The site on small nuclear ribonucleoprotein G from rosids posed a problem of mixed chemistry. Its strands and loops set greasy valine and methionine side chains among aspartates and arginines, and a binder covering such a surface has to exclude water from the former without leaving the latter short of partners.

The target sequence: MSRSGQPPDLKKYMDKKLQIKLNANRMVVGTLRGFDQFMNLVVDNTVEVNGNEKNDIGMVVIRGNSVVTVEALEPVNRT

The starting binder, a nanobody of 118 residues: QVQLQESGGGLVQPGGSLRLSCIASGRTFGLNIMGWFRQVPGKERTFVSGIRGEDGATYYVNSVKGRFTISRDRAKNTVYLQMNSLKPEDTAVYYCAAIDLARLDKYWGQGTQVTVSS

In silico complex, binder last:
């Protein structure tokens, strides 16, 4: 894919623990390991939160169009 | 599109070592992550170790830190997993994996058996 224009500023979140809200009120917590210009994400050590249950789901690919919000749970990287 | 082939598995005594190799072929440019998962019969595959293509960063599940080392030979499109101080709990089928976010794909090799038994 082309890297033209203004890419998403996800570089500061690389290797940081994130809370990621998804469509349908789903939520995961995990460490960002990769991303692309469409906000598709590779997340590691991922826990899916379903009410009172937390499920370890390992390393997953999250489609960018499913992401509602991304929030860092630790200080972000500096340039 | 991307084919992955593992090698290096086998039978080893506790405390022994093995080196796994995974050769990637086909369209391998731009793969975001390569790494290793393992599977015990009746359970789902679990993450072991990975290496990020962009910057070479490595990461490991806690149970293998200090014992396993992932590395990459970019010229050969090959990823290695050096497994030292092996324990019976490491017995599993080890799968090489690659992630290509441009295609939203995760690719798997056929697996190589590692058995740690006295």
């Amino acid at each position: 894919m082309s890297r033209s224009g203004q890419p998403p500023d996800l570089k500061k979140y690389m290797d940081k623990k994130l809370q990621i809200k998804l469509n349908a009120n789903r939520m995961v917590v995990g460490t960002l390991r990769g991303f692309d210009q469409f906000m598709n994400l590779v997340v590691d050590n991922t826990v899916e939160v379903n009410g009172n249950e937390k499920n370890d789901i390992g390393m997953v690919v999250i489609r960018g169009n499913s992401v509602v919000t991304v929030e860092a749970l630790e200080p972000v990287n500096r340039t | 599109q991307v084919q992955l082939q593992e090698s290096g598995g086998g039978l080893v005594q506790p405390g022994g070592s093995l080196r796994l190799s995974c050769i990637a072929s086909g369209r391998t440019f731009g793969l975001n992550i390569m790494g290793w998962f393992r599977q015990v019969p009746g359970k789902e595959r679990t993450f072991v170790s990975g290496i990020r293509g962009e910057d070479g960063a490595t990461y490991y599940v806690n149970s293998v830190k200090g014992r396993f080392t992932i590395s990459r030979d970019r010229a050969k499109n090959t990823v290695y997993l050096q497994m030292n101080s092996l324990k019976p709990e490491d017995t599993a089928v080890y799968y090489c994996a690659a992630i290509d976010l441009a295609r939203l794909d995760k690719y798997w090799g056929q697996g190589t058996q590692v058995t740690v038994s006295s």

Every structure and every effect on binding reported here came from computation rather than experiment. Residues are numbered sequentially along each chain, not by an antibody scheme. Each round edited the best design so far, called the incumbent.

## Round 1: three aliphatic side chains

Placed together in the incumbent, I33S, L101I and L104V seemed highly unfavorable to predicted binding. Binder Ile33, in CDR1, had rested on target Arg33, Val42 and Met59. In CDR3, Leu101 had covered target Phe35, Asn40, Val42 and Val61, while Leu104 met target Asn40 and Arg63. The variant could not be placed reliably, perhaps because serine and valine offered less nonpolar surface.

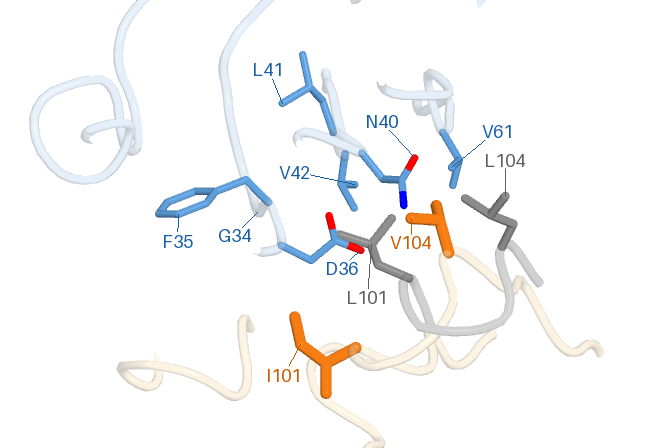
L101I and L104V, overlaid on the earlier pose near target Phe35, Asn40 and Val42, with old side chains gray, new ones orange and target residues blue. Here and below, any dashes link polar atoms that lie close in one sampled model; the text goes by what most predictions agree on, which may be fewer bonds.

## Round 2: an acid and a phenol

The variant with L101E and L104Y behaved in the model as a severely compromised binder. No dependable pose replaced the two leucines' contacts. Glutamate would have brought a charge against target Val42 and near Asp36, a plausible cost, though inseparable from that of the bulky tyrosine.

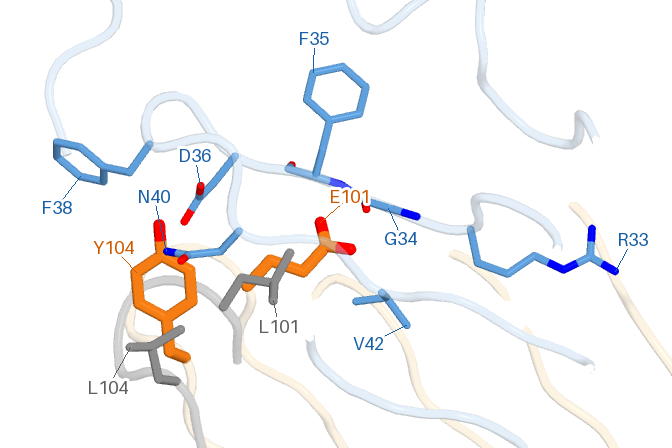
L101E and L104Y, overlaid on the earlier pose near target Phe35, Asp36 and Asn40.

## Round 3: the ends of CDR3

I99V with K106R greatly weakened predicted binding. Binder Ile99 had lain against target Val42, Met59 and Val61, and binder Lys106 had hydrogen-bonded to the backbone of target Met59. Both substitutions were conservative, yet no convincing complex emerged, and either could have been responsible.

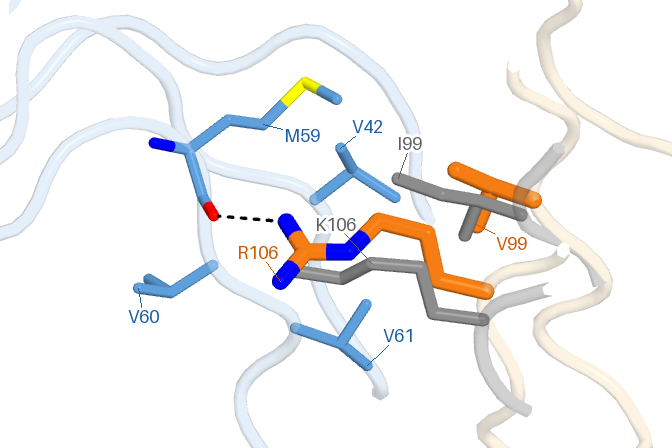
I99V and K106R beside target Val42, Met59 and Val61.

## Round 4: glycine, arginine and phenylalanine

With N32G, L101R and L104F on the binder, computed affinity fell far below the incumbent's. Binder Asn32 had only grazed target Phe35, so the larger disturbance probably lay in CDR3, where a long cation and a rigid ring replaced well-engaged leucines. The pose remained unresolved.

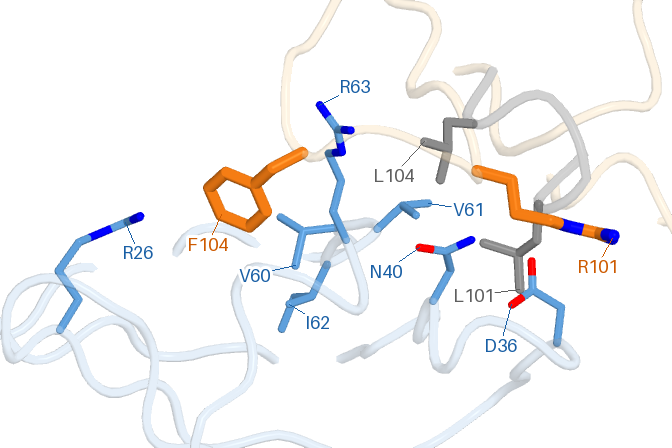
L101R and L104F near target Asp36, Asn40, Val61 and Arg63.

## Round 5: three polar substitutions

The modeled complex suggested that Y59Q, A102N and L104S left binding about unchanged. Binder Tyr59, in CDR2, had leaned on target Arg33 and Met59. In a shifted pose, Gln59 touched target Met14, Asp15 and Arg33, hydrogen-bonding to the last. Binder Ser104 and the backbone of Asn102 both hydrogen-bonded to target Arg63.

However, binder Arg52 lost its salt bridge to target Asp15, and framework Phe47 exchanged target Asp44 and Met59 for Arg33. Gains and losses apparently balanced, and the incumbent stayed.

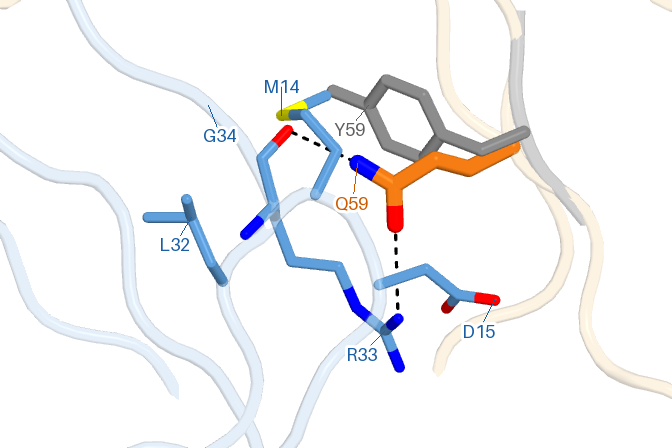
Y59Q near target Met14, Asp15 and Arg33, with the old binder overlaid on the new pose.

## Round 6: an indole and an amine

In the variant with Y59W and R103K, the predicted association was stronger than in the incumbent. Binder Trp59 kept the tyrosine's contacts with target Arg33 and Met59 and added a hydrogen bond to Asp44, which binder Phe47 ceased to touch. An indole offers both a broad face and an NH donor, suiting this mixed patch. Binder position 103 made no lasting contact as either residue, so tryptophan was the likelier, though unproven, contributor. Both edits were carried forward.

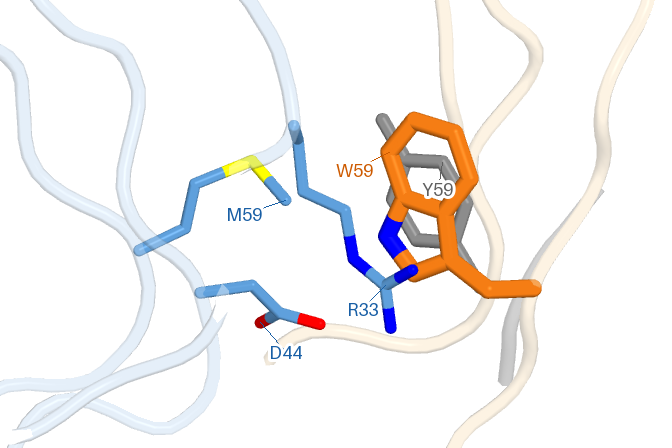
Y59W beside target Arg33, Asp44 and Met59.

## Round 7: smaller side chains in each loop

I33V, R52Q and L101A together appeared very unfavorable to computed binding. Binder Arg52 had touched target Met14, formed a salt bridge with Asp15 and hydrogen-bonded to the Arg33 backbone. Glutamine could not supply that charge, while valine and alanine removed carbon that had faced target Val42. No trustworthy pose remained to distinguish these costs.

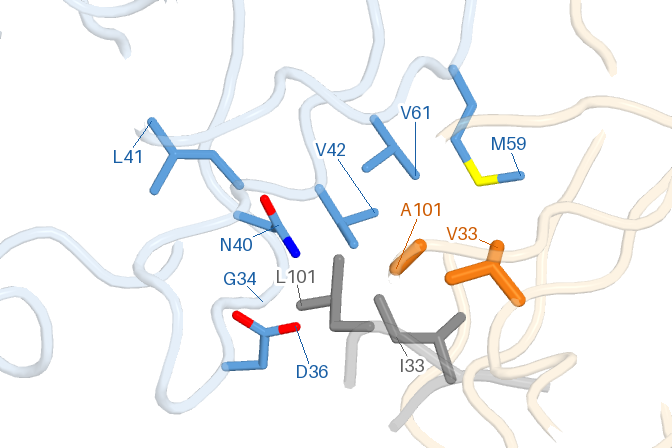
L101A and I33V near target Asn40, Val42 and Met59.

## Round 8: leucine, lysine and phenylalanine

The variant carrying N32L, R52K and W59F was predicted to be a much poorer binder, and its placement was uncertain. Binder Asn32 had held no persistent contact. Lysine retained the charge of binder Arg52 but not its several-pronged guanidinium, and phenylalanine lacked a donor for target Asp44. Either loss might have mattered.

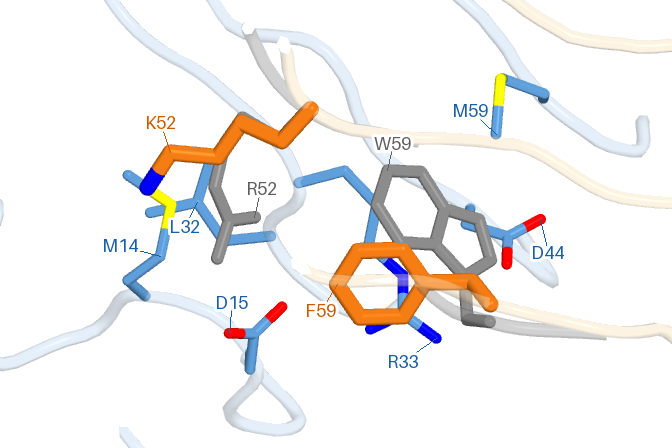
W59F and R52K, overlaid on the earlier pose near target Asp15, Arg33 and Asp44.

## Round 9: neighbors in CDR3

L101H with A102K sharply weakened modeled binding. Binder Leu101 had been seated among target Phe35, Asp36, Asn40 and Val42, while Ala102 just brushed Asp36. Lysine might have paired with that aspartate, but no credible pose showed it. Polar, planar histidine may have fitted the leucine's seat poorly.

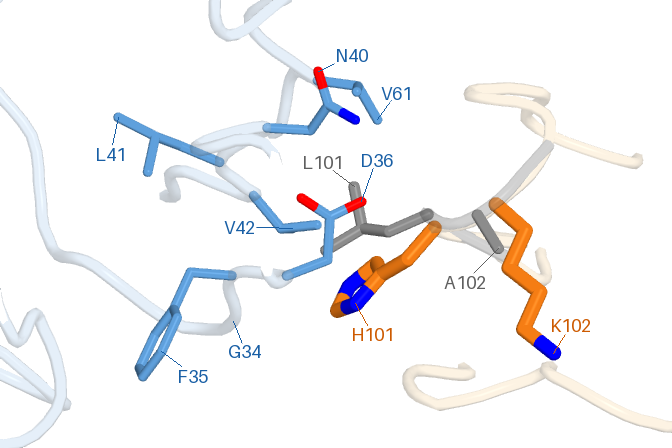
L101H and A102K near target Phe35, Asp36, Asn40 and Val42.

## Round 10: two aromatic substitutions

With W59Y and L104F, predicted affinity dropped far below the incumbent's. Binder Phe104 added target Val61 and Ile62 to the leucine's contacts with Asn40 and Arg63. Binder Tyr59, however, kept only target Arg33, losing Met59 and the hydrogen bond to Asp44. Wider contact at one position evidently did not rescue the pair.

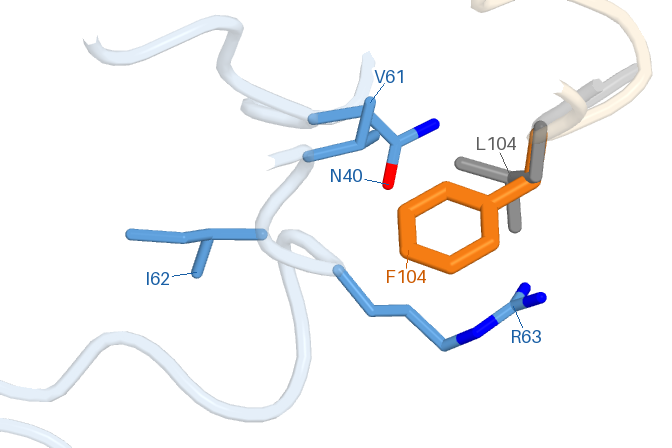
L104F beside target Asn40, Val61, Ile62 and Arg63.

## Round 11: branched hydrocarbons

The model suggested that G53L, L101I and K106I together tightened binding. Binder Ile101 kept the leucine's partners and added target Gly34. Binder Lys106 had by now scarcely reached target Met59, whereas Ile106 settled against Val61, a natural partner for a hydrocarbon. Binder Leu53 made no stable contact, and Trp59 now lay against target Asp44 without the hydrogen bond.

Better nonpolar packing was a reasonable explanation, although no edit was isolated. All three were carried forward. L101I had also appeared in round 1, so its companions or background presumably mattered there.

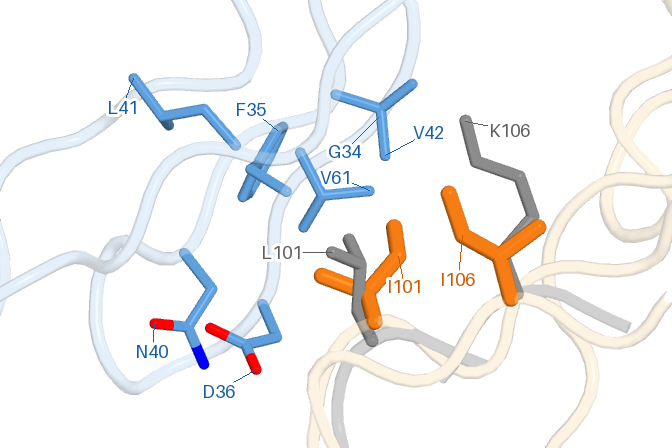
L101I and K106I near target Gly34, Phe35, Val42 and Val61.

## Round 12: two serines and a glutamate

In the variant with G30S, E54S and D100E, the computed association was about as strong as in the incumbent. None of these binder positions held a regular target contact before or after, which probably explained the indifference. The edits were not retained.

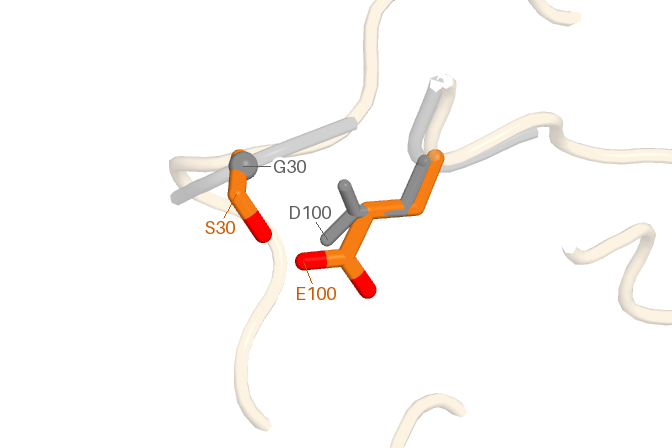
G30S and D100E, with no target residue close enough to draw.

## Round 13: rings in CDR1 and CDR2

F29S and W59Y, placed in the incumbent, seemed strongly unfavorable to predicted binding. Binder position 29 had no consistent target contact either way, although an effect on loop shape remained possible. Binder Tyr59 again held only target Arg33, giving up Asp44 and Met59. The echo of round 10 pointed toward the indole's greater reach.

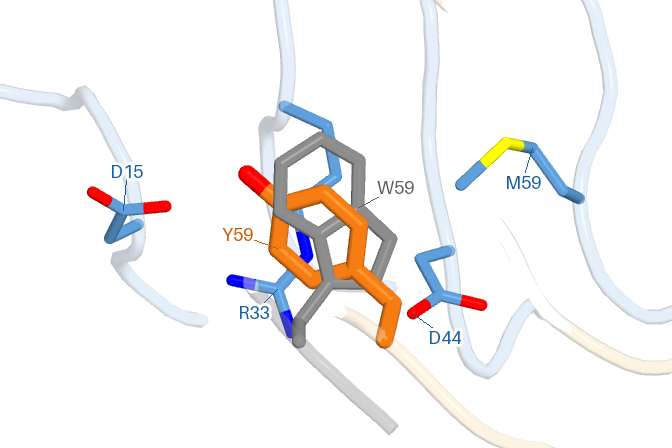
W59Y near target Asp15, Arg33, Asp44 and Met59.

## Round 14: a ring and an isomer

The variant with R52F and L104I behaved computationally as a badly impaired binder, without a well-defined pose. Phenylalanine could reproduce neither of binder Arg52's polar links to target Asp15 and Arg33. Isoleucine's earlier branching may also have disturbed the fit against target Asn40 and Arg63.

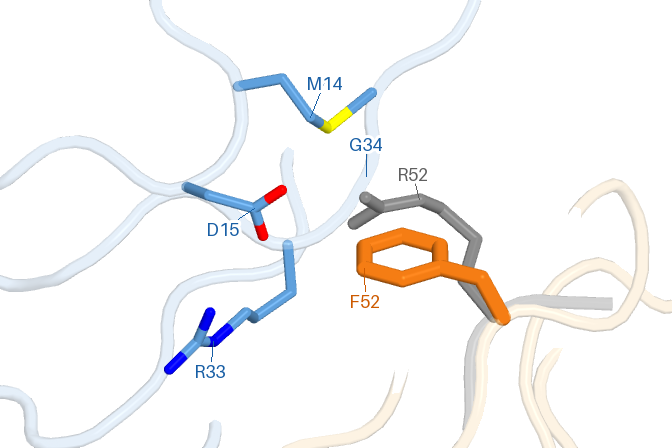
R52F, overlaid on the earlier pose near target Met14, Asp15 and Arg33.

## Round 15: two glycines

G30S with G56D left predicted binding essentially unchanged. Neither binder glycine had engaged the target steadily, nor did its replacement, so the added hydroxyl and charge presumably faced solvent. The incumbent stood.

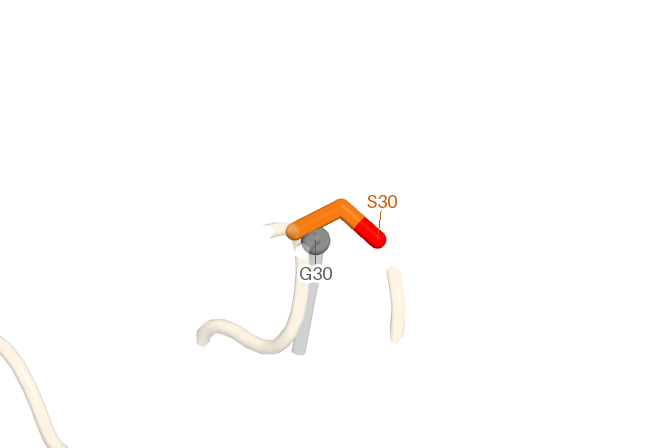
G30S, with no target residue near enough to appear.

## Round 16: rearranged acids

With E54S, G56D and D100E on the binder, modeled affinity roughly matched the incumbent's. The edited positions again made no sustained target contact. Binder Trp59 lost its contact with target Asp44 at no evident cost, suggesting that this contact alone did not explain its value. The edits were set aside.

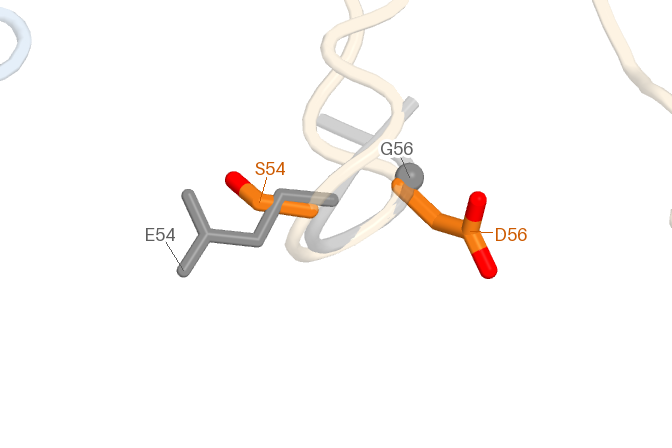
E54S and G56D, with no target residue within drawing range.

## Round 17: leucine, tyrosine and valine

The model indicated that I33L, R52Y and I106V loosened binding greatly. Tyrosine removed the cation facing target Asp15, leucine reshaped the side chain against target Arg33 and Val42, and valine shortened the one against target Val61. Without a reliable pose, the causes could not be separated.

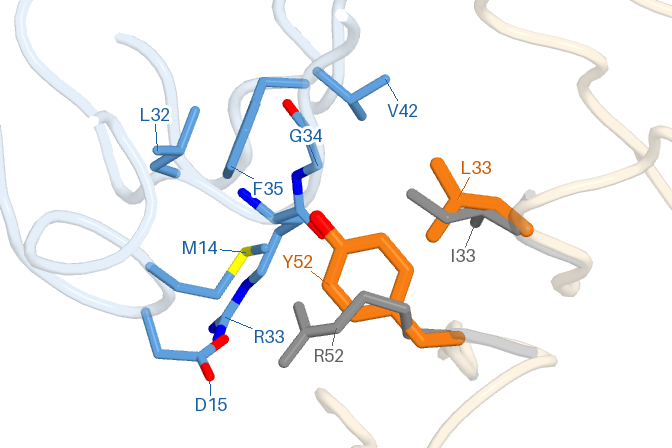
R52Y and I33L, overlaid on the earlier pose near target Asp15, Arg33 and Val42.

## What the predictions favored

The best design came from round 11 and carried G53L, Y59W, L101I, R103K and K106I. Its predicted binding was far better than that of the start, with moderate confidence in the modeled interface.

Its sequence: QVQLQESGGGLVQPGGSLRLSCIASGRTFGLNIMGWFRQVPGKERTFVSGIRLEDGATWYVNSVKGRFTISRDRAKNTVYLQMNSLKPEDTAVYYCAAIDIAKLDIYWGQGTQVTVSS

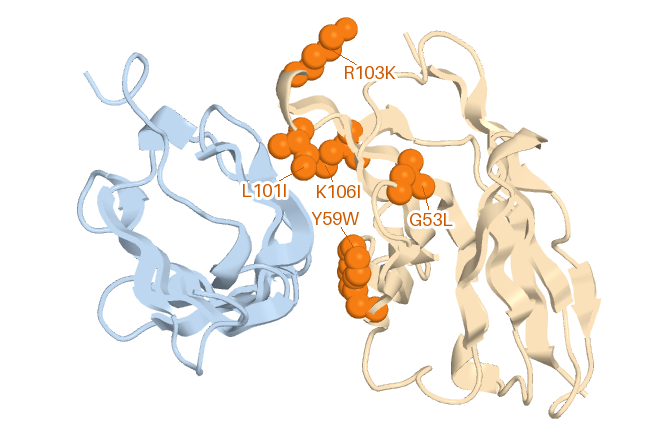
The whole final complex, with the target pale blue, the binder pale orange and side chains that differ from the start as orange spheres.

The predictions favored a hydrocarbon core over the target's strands: binder Ile33 and Ile99 on target Val42, Ile99 and Ile106 on target Val61, and Ile101 across target Gly34 to Asp36, Asn40 and Val42. Framework Phe37 and Phe47 covered target Met59.

Around that core they favored binder Arg52 paired with target Asp15, the broad ring of Trp59 over target Arg33 and Met59, and Leu104 against target Asn40 and Arg63. The backbone of binder Ala102 added a hydrogen bond to target Asp36. Binder positions 30, 54, 56 and 100 tolerated the substitutions tried.

The predictions disfavored designs that replaced binder Arg52 or Ile33, put a charged, polar or very small residue at 101, exchanged Trp59 for a smaller ring, or placed a ring or β-branched side chain at 104. Because edits always came in groups, these cautions applied to combinations more firmly than to any single residue.